# A minibinder against a Sphingomonadaceae phosphatase family protein

A tyrosine sits at the center of this target site, near the start of a helix that emerges from a histidine-bearing loop. The target is a low molecular weight phosphatase family protein from Sphingomonadaceae, and the binder is a helical minibinder of 67 residues.

Target sequence: MVVPRADLTKIRRLVFVCHGNICRSSYADVLAQDIGLNSASFGLSTTSGLPAHPPVTEVARELNVDLTRHRTTAVGDFQARPDDLMLVMEVRQIARLHSDPRFDGLQIDLLGRYAGVPHLHDPYRLSESYVRTCLKRIDHAVRTLAILVPGTKAS

Starting binder sequence: MSIEEIFRKALQAVKEGDKKEFERLLAKASREIDKEPDKNKQDKLNERLDALRNYAYYAGERRFANQ

Folding the sequences together gives this model.
């Protein structure tokens, strides 16, 4: 897998991207905001305004992250900024973003890199213990990024 | 059906290109893993579940298409 290293010195906002914006990127975004980071999220195949996936919301509560306020953003409703870092869950999503001119010139990385895994697979339809494993990995990755990208701290 | 037998059948589904059966078997495995009382063993089983998904979608000789 060939993923260019991001130039983190220029990054001011973390943008978490997954398929539906109801499981993986929703948790990442809410956690990032809870710990004081400038962040946003969207889904590559979703409708804006939907809640997070209820089983994921329940597991997130155990981790002290309240997903009840999360609402999905469709890719067509998302406004990217030049200083965004796009953090995708799986390598195939990188190609999807590269094919879309609204993301031209933006830095893209795998969120899982910051938790030591190659991919963060979709926990949708899997059981509670798998959801917990997935969310704990995302939690670790976001907290690592908070250390590595200090320019994303919200003012 | 034991978790090991489910994993074996899931690997066979990958070899046969049967994505729907693979996903059904993973969901079944996930439910059985929830029943494991030893949290360390449970974590390891979920890591093995991820290894199957990595193989099926990204590393295997007959990997599933983008979906």
């Amino acid at each position: 897998m060939v993923v260019p290293r991001a130039d983190l010195t220029k990054i001011r906002r973390l943008v978490f991207v997954c398929h539906g914006n109801i499981c993986r990127s929703s948790y990442a975004d809410v956690l990032a905001q809870d710990i004081g980071l400038n962040s946003a999220s969207f889904g590559l195949s979703t409708t804006s305004g939907l809640p997070a996936h209820p089983p994921v919301t329940e597991v997130a509560r155990e981790l002290n992250v309240d997903l009840t306020r999360h609402r999905t953003t469709a890719v067509g409703d998302f406004q990217a900024r030049p200083d965004d870092l796009m953090l995708v869950m799986e390598v195939r999503q990188i190609a999807r973003l590269h094919s879309d001119p609204r993301f031209d010139g933006l830095q893209i990385d795998l969120l899982g890199r910051y938790a030591g895994v190659p991919h963060l697979h979709d926990p949708y339809r899997l059981s509670e213990s798998y959801v917990r494993t997935c969310l704990k990995r995302i939690d670790h990755a976001v907290r690592t990024l908070a250390i590595l990208v200090p320019g994303t701290k919200a003012s | 059906m034991s978790i090991e037998e489910i994993f074996r059948k899931a690997l066979q589904a990958v070899k046969e290109g049967d994505k729907k059966e693979f996903e059904r078997l993973l969901a079944k495995a996930s439910r059985e893993i929830d029943k494991e009382p030893d949290k360390n063993k449970q974590d390891k089983l979920n890591e093995r579940l991820d290894a199957l998904r990595n193989y099926a979608y990204y590393a295997g000789e007959r990997r599933f298409a983008n979906q």

All structures and binding outcomes here are computational estimates, and none has been measured. Each variant mutates the parent, meaning the best binder so far, and is compared with it.

At the outset, binder helix 2 meets target residues L126 to S129, where the loop turns into the helix. Binder helix 3 runs past the central tyrosine, target Y130, toward target H121 and R92.

## The start of the target helix and the histidine loop

D34Q alters a helix 2 aspartate that rests against target S127 and hydrogen-bonds to the S129 side chain and the backbone of E128 and S129. Predicted affinity falls sharply, and the complex cannot be modelled reliably. A carboxylate suits the exposed backbone NH groups at the start of a helix, and the longer, neutral glutamine probably caps them poorly.

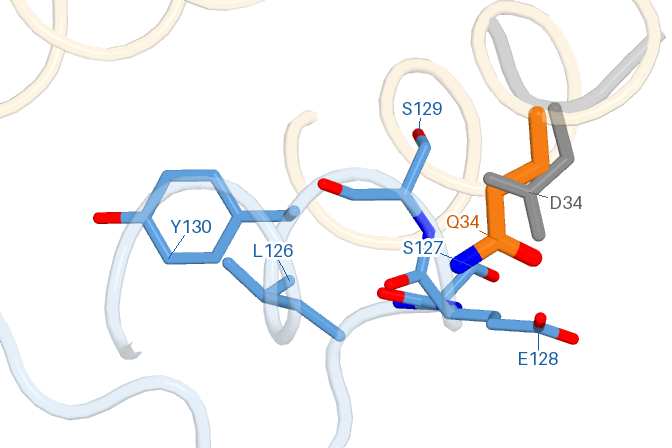
Binder mutation D34Q, with the old side chain in gray, the new one in orange and target L126 to Y130 in blue. These views use one predicted model apiece and draw its polar contacts as dashes; the discussion ignores those that don't recur across predictions.

R8E/D34Q/N54T combines that mutation with changes to binder R8, which has no steady target partner, and N54, which hydrogen-bonds to target H121. Predicted affinity is far lower, with no dependable placement of the binder. D34Q could account for this alone, so little is learned about its companions.

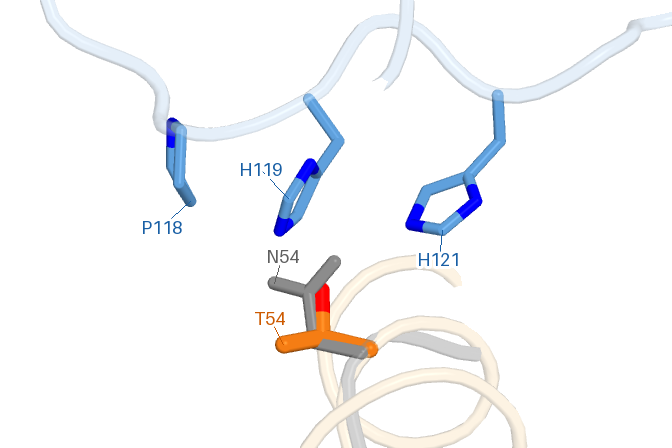
Binder mutation N54T beside target P118, H119 and H121.

In A51R/N54T/R62G, the only replaced residue in steady contact with the target is N54, through its bond to H121. Predicted affinity rises, and this variant becomes the parent. Binder T54 bonds to target H121 through its backbone as well as its side chain, while R51 and G62 make no lasting contact. The added bond may help, but the three effects are not separated.

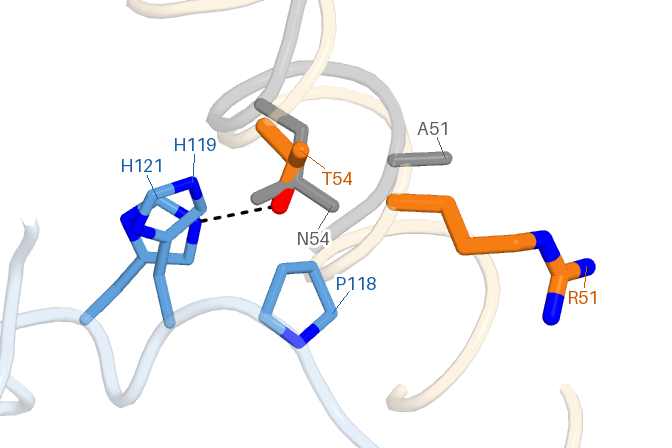
Binder mutations N54T and A51R, with target P118, H119 and H121.

## Polar contacts around the central tyrosine

S30A/Q42K/E47D replaces binder S30, which lies against target L126 and hydrogen-bonds to S127, along with Q42, which rests on target S129, and E47, which grazes target R137. The result is a large fall in predicted affinity. D47 gains a salt bridge to R137 and K42 still meets S129, but A30 only brushes the loop. Either the lost hydroxyl or the new positive charge could be responsible.

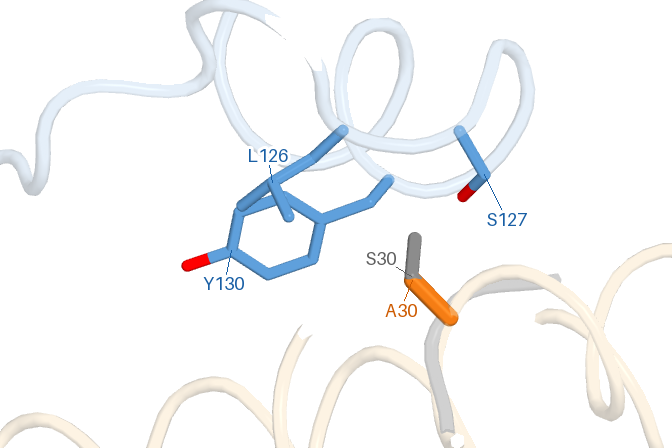
Binder mutation S30A near target L126, S127 and Y130.

Q42N/D50E/R53K shortens the glutamine on target S129 and changes two hydrogen-bond partners of target Y130. Binder D50 also pairs with target R137, while R53 lies on target H121 and bonds to the D122 backbone. Predicted affinity is much lower. E50 keeps the aspartate's interactions and binder A65 gains contact with target R92, but N42 scarcely reaches S129 and K53 loses both hydrogen bonds. Lysine probably cannot bridge two partners as arginine's broad guanidinium group does, although the other mutations may share the cost.

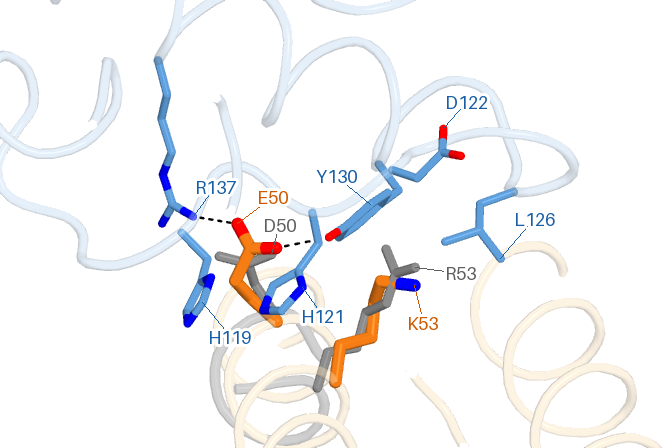
Binder mutations R53K and D50E among target H121, D122, Y130 and R137.

D34Q is next made on the current parent, where the aspartate has the same contacts with target S127, E128 and S129. Predicted affinity falls steeply, and no reliable complex emerges. The need for a short capping side chain appears to persist in this background.

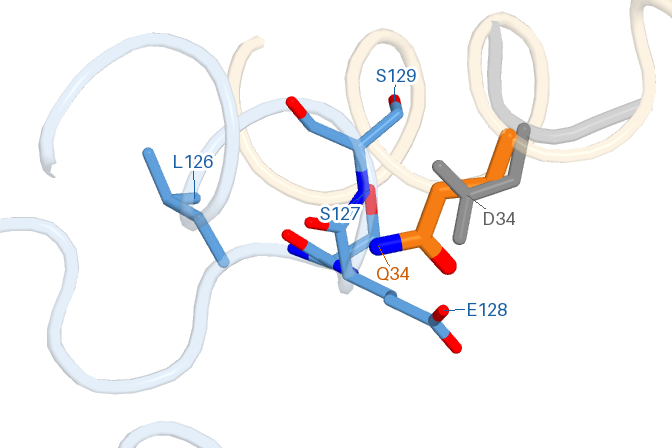
Binder mutation D34Q beside target L126 to S129.

V14I/E23S/T54N changes two binder residues without steady target contacts and reverts the threonine that bonds to target H121. Predicted affinity is about the same, so the parent stays. N54 keeps a side-chain bond to H121 but loses the backbone one. This weakens the idea that threonine alone explains the earlier gain.

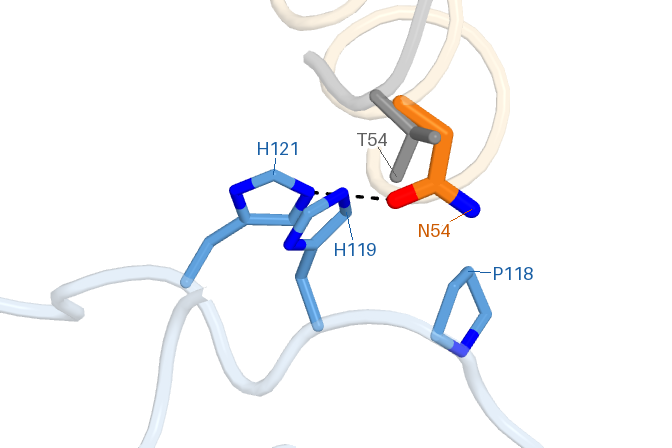
Binder mutation T54N next to target P118, H119 and H121.

## The face of helix 3 and the binder's tail

Q42Y/N46L/D50I puts more hydrophobic side chains opposite target S129, Y130 and R137. The middle residue, binder N46, bonds to the backbone and side chain of S129 and lies against target Y130 and T133. Predicted affinity is far lower. Y42 bonds to S129, but L46 and I50 offer only packing against Y130, and binder S30, D34 and T54 each lose an interaction. The original polar residues may hold the wider interface in register.

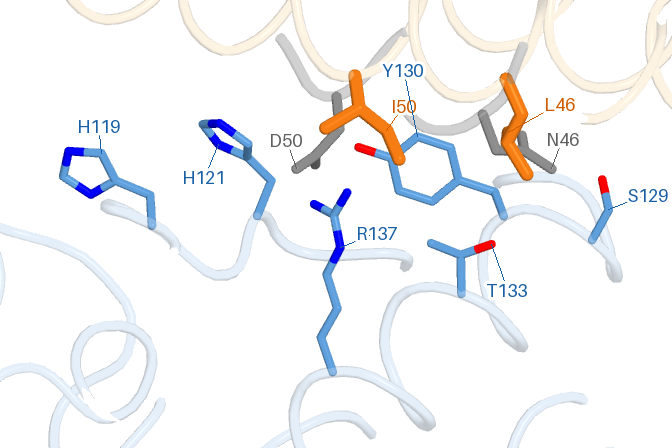
Binder mutations D50I and N46L facing target S129, Y130, T133 and R137.

N66P replaces a residue in the binder's tail that has no steady target partner. Predicted affinity is essentially unchanged, and the mutation is not kept. Proline makes no lasting contact either, which suggests that the tail tolerates its rigidity without benefiting.

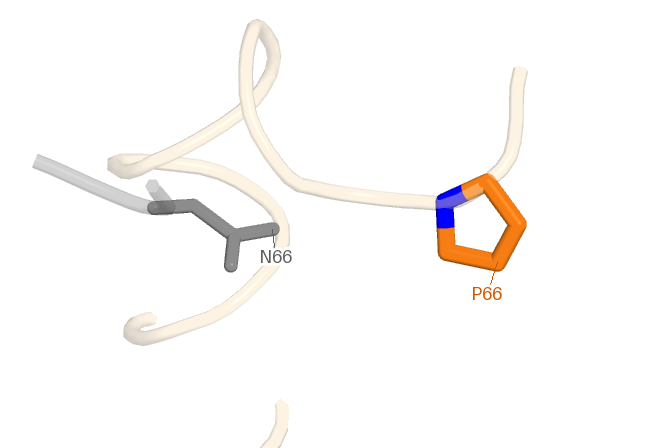
Binder mutation N66P, with no target residue near enough to be drawn.

Q42K alone exchanges the glutamine resting on target S129 for lysine. Predicted affinity falls a long way. Lysine still rests on S129, so the contacts do not explain the loss, though repulsion from nearby target R132 is possible. This mutation could by itself account for the S30A/Q42K/E47D result.

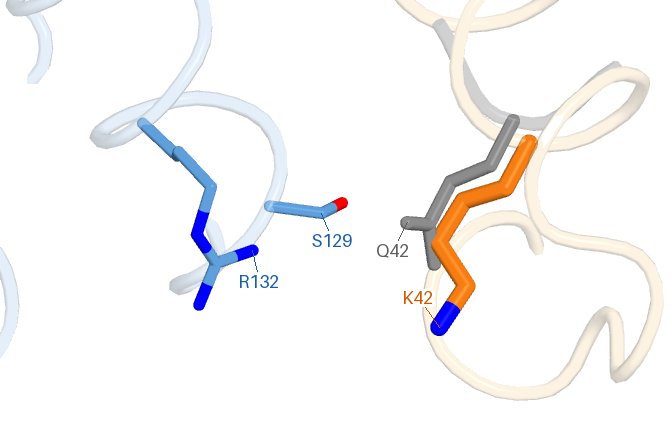
Binder mutation Q42K near target S129 and R132.

Q42Y/N46L/A65R changes two partners of target S129 and a tail alanine that grazes target R92. This variant has much lower predicted affinity. Y42 bonds to S129 and the backbone of binder Y57 bonds to R92, but L46 hardly reaches target Y130 and T133, and R65 brings a like charge close to R92. Binder D34 also loses its bonds to the target backbone, and S30 leaves target L126. Helix 2 thus loosens in both variants containing Q42Y/N46L, which suggests that this pair disturbs the binder's seating.

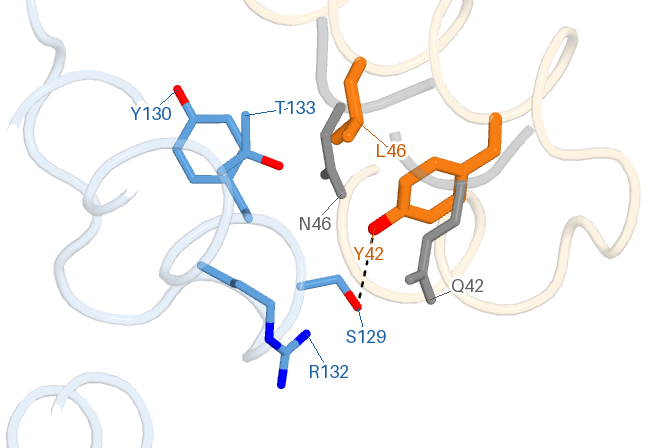
Binder mutations N46L and Q42Y with target S129, Y130, R132 and T133.

## Where helices 2 and 3 flank the target helix

L26A/S30A/L49N alters binder L26, which skims target L126, together with S30, which engages target L126 and S127, and L49, which lies against target Y130. Predicted affinity falls heavily. A26 and N49 make no steady contact, and A30 has only a bond from its backbone to S127. Binder D43 gains interactions with target T133 and K136, while binder K39 approaches the like-charged R132. Lost hydrophobic cover and the missing serine hydroxyl are both plausible causes.

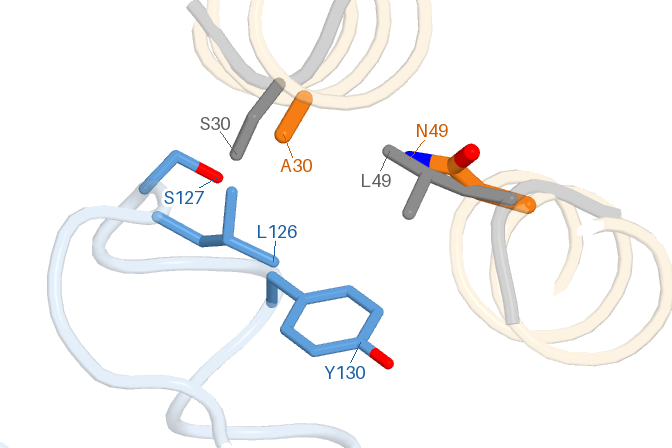
Binder mutations S30A and L49N around target L126, S127 and Y130.

D50V removes the carboxylate that hydrogen-bonds to target Y130 and forms a salt bridge with R137. Predicted affinity holds about level, and the parent is retained. Valine nestles against both residues, and binder A65 gains contact with target R92. Nonpolar packing apparently can stand in for the polar interactions at this position.

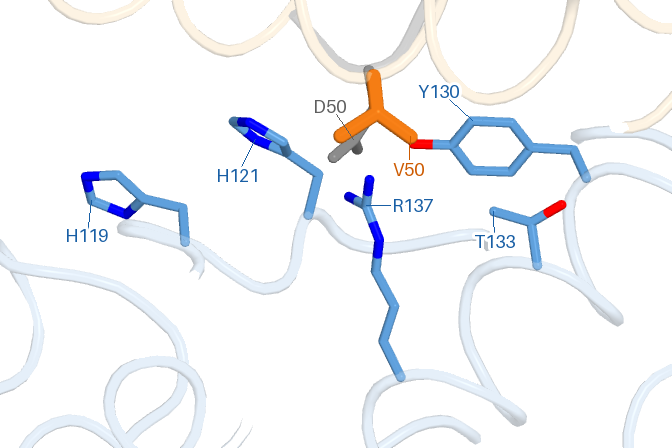
Binder mutation D50V among target H121, Y130, T133 and R137.

Q42A/N46Q/E47D trims one partner of target S129, lengthens another and shortens the glutamate that grazes target R137. Predicted affinity is far lower, and the binder has no trustworthy position. Glutamine may overshoot the bonding geometry of N46, while alanine probably gives up the packing of Q42.

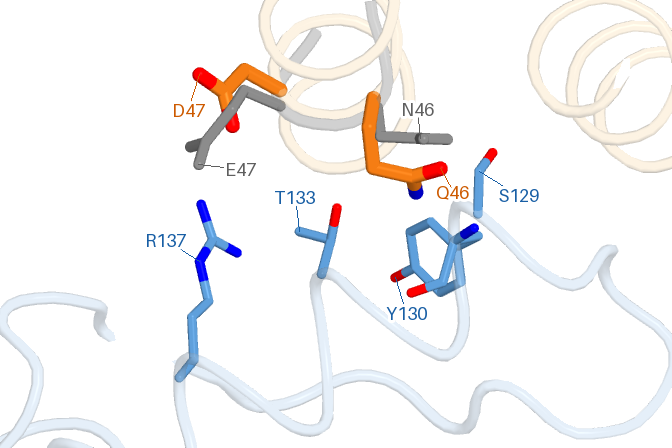
Binder mutations N46Q and E47D with target S129, Y130, T133 and R137.

D34S/E47A/D50E changes the aspartate at the start of the target helix and two acidic residues near target R137. A steep fall in predicted affinity follows, without a reliable model of the complex. Given the D34Q results, loss of the capping carboxylate is the likeliest cause, though it is not isolated here.

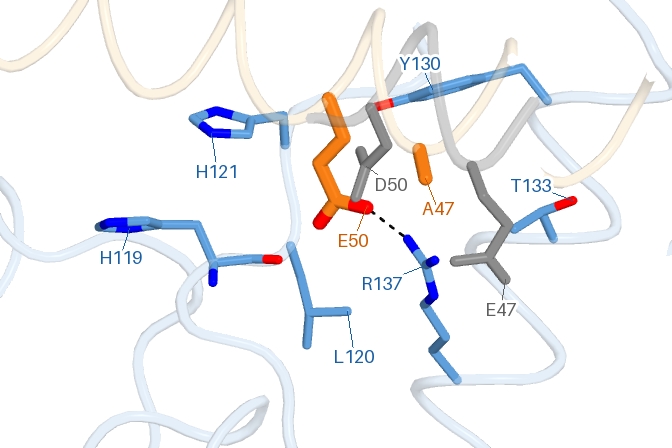
Binder mutations D50E and E47A near target H121, Y130 and R137.

N46E/L49N/R53L replaces three binder residues around target Y130, including those that bond to the backbone of target S129 and D122. Predicted affinity is much lower, and no clear binding arrangement is found. Disrupting the polar anchors and the hydrophobic contact together probably leaves the tyrosine without a matching surface.

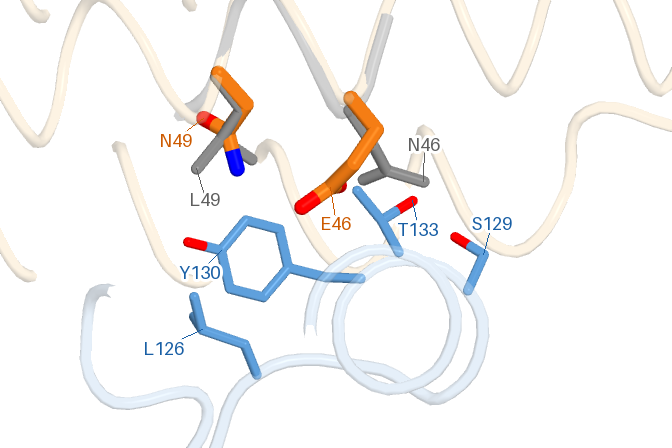
Binder mutations N46E and L49N beside target L126, S129, Y130 and T133.

S30M/D34P/N46L substitutes nonpolar residues for three that hydrogen-bond along target S127 to S129. Predicted affinity falls greatly, and the binder sits differently on the target. M30 now meets target H121, L46 lies on target L126 and Y130, and P34 has no steady partner. The lost bonds likely set the original orientation, and proline may also distort helix 2.

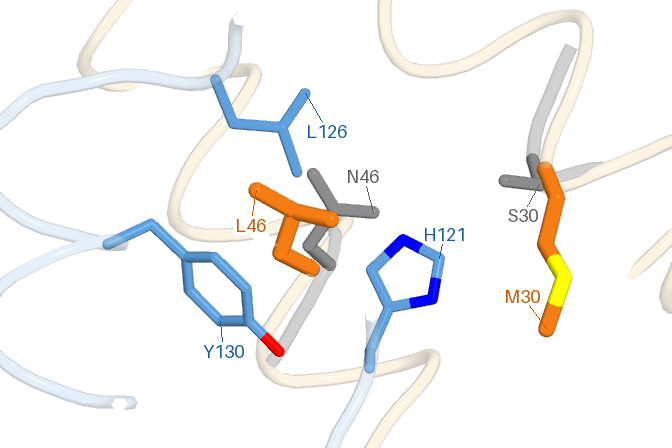
Binder mutations N46L and S30M with target H121, L126 and Y130.

## The edge by target H119 and R92

Y58N replaces a helix 3 tyrosine that, in the parent, leans on target H119. Predicted affinity is higher, and the mutation is carried forward. N58 hydrogen-bonds to H119, so a compact polar partner seems to suit this histidine better than a bulky ring. The gain comes even though binder K39 moves near the like-charged target R132.

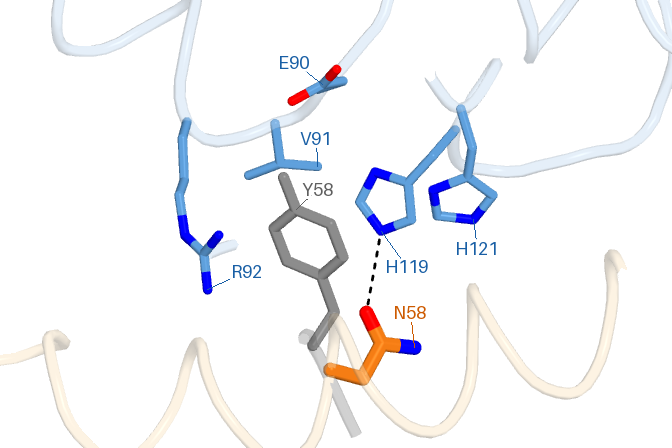
Binder mutation Y58N near target E90, V91, R92, H119 and H121.

E23L/L26I/E61D changes binder E23, which has no steady target contact, L26, which skims target L126, and E61, which forms a salt bridge with target R92. Predicted affinity rises, and all three mutations are kept. L23 stays clear of the target, I26 still skims L126, and D61 only brushes R92. Elsewhere, the backbone of binder G62 bonds to R92, binder N66 bonds to the backbone of target Y124, and K39 no longer crowds target R132. A better-seated tail may explain the gain, but no single mutation can be credited.

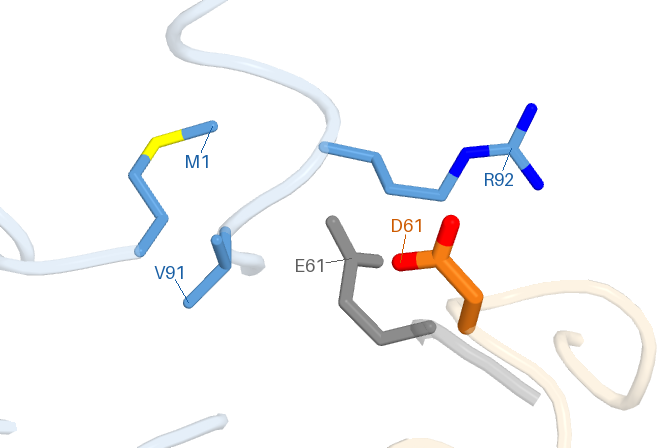
Binder mutation E61D with target M1, V91 and R92.

## The whole interface

The best design overall carries E23L/L26I/A51R/N54T/Y58N/E61D/R62G. Its predicted affinity is far higher than that of the starting binder, and its interface is modelled with confidence.

Final binder sequence: MSIEEIFRKALQAVKEGDKKEFLRLIAKASREIDKEPDKNKQDKLNERLDRLRTYAYNAGDGRFANQ

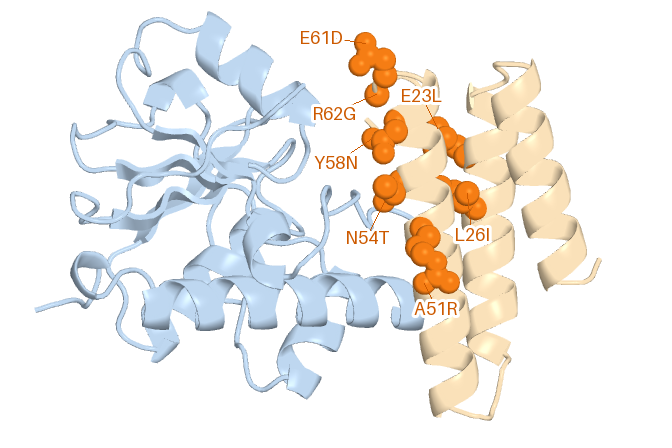
The whole final complex, with the target in pale blue, the binder in pale orange and side chains that differ from the start as orange spheres.

The predictions favor a binder that meets target S127 to Y130 with closely fitted polar groups. The clearest evidence supports aspartate at binder position 34, capping the target helix, and glutamine at 42, against target S129. Combined mutations also argue, less directly, for serine at 30 beside target S127, and for asparagine at 46, leucine at 49 and arginine at 53 around target Y130. There is more freedom at position 50, which accepts aspartate or valine, and apparently at 54, where threonine or asparagine bonds to target H121.

At the edge of the site, the predictions favor a small hydrogen-bonding residue at binder position 58, facing target H119. In the best design, binder Y57 lies across target E90, R92, H119 and H121, and the tail reaches target R92, Y124 and H19, although these contacts are not tested individually. The changes to avoid are glutamine at 34, lysine at 42, and combinations that strip hydrogen bonds or packing from target S127 to Y130, even when the substitutions look conservative.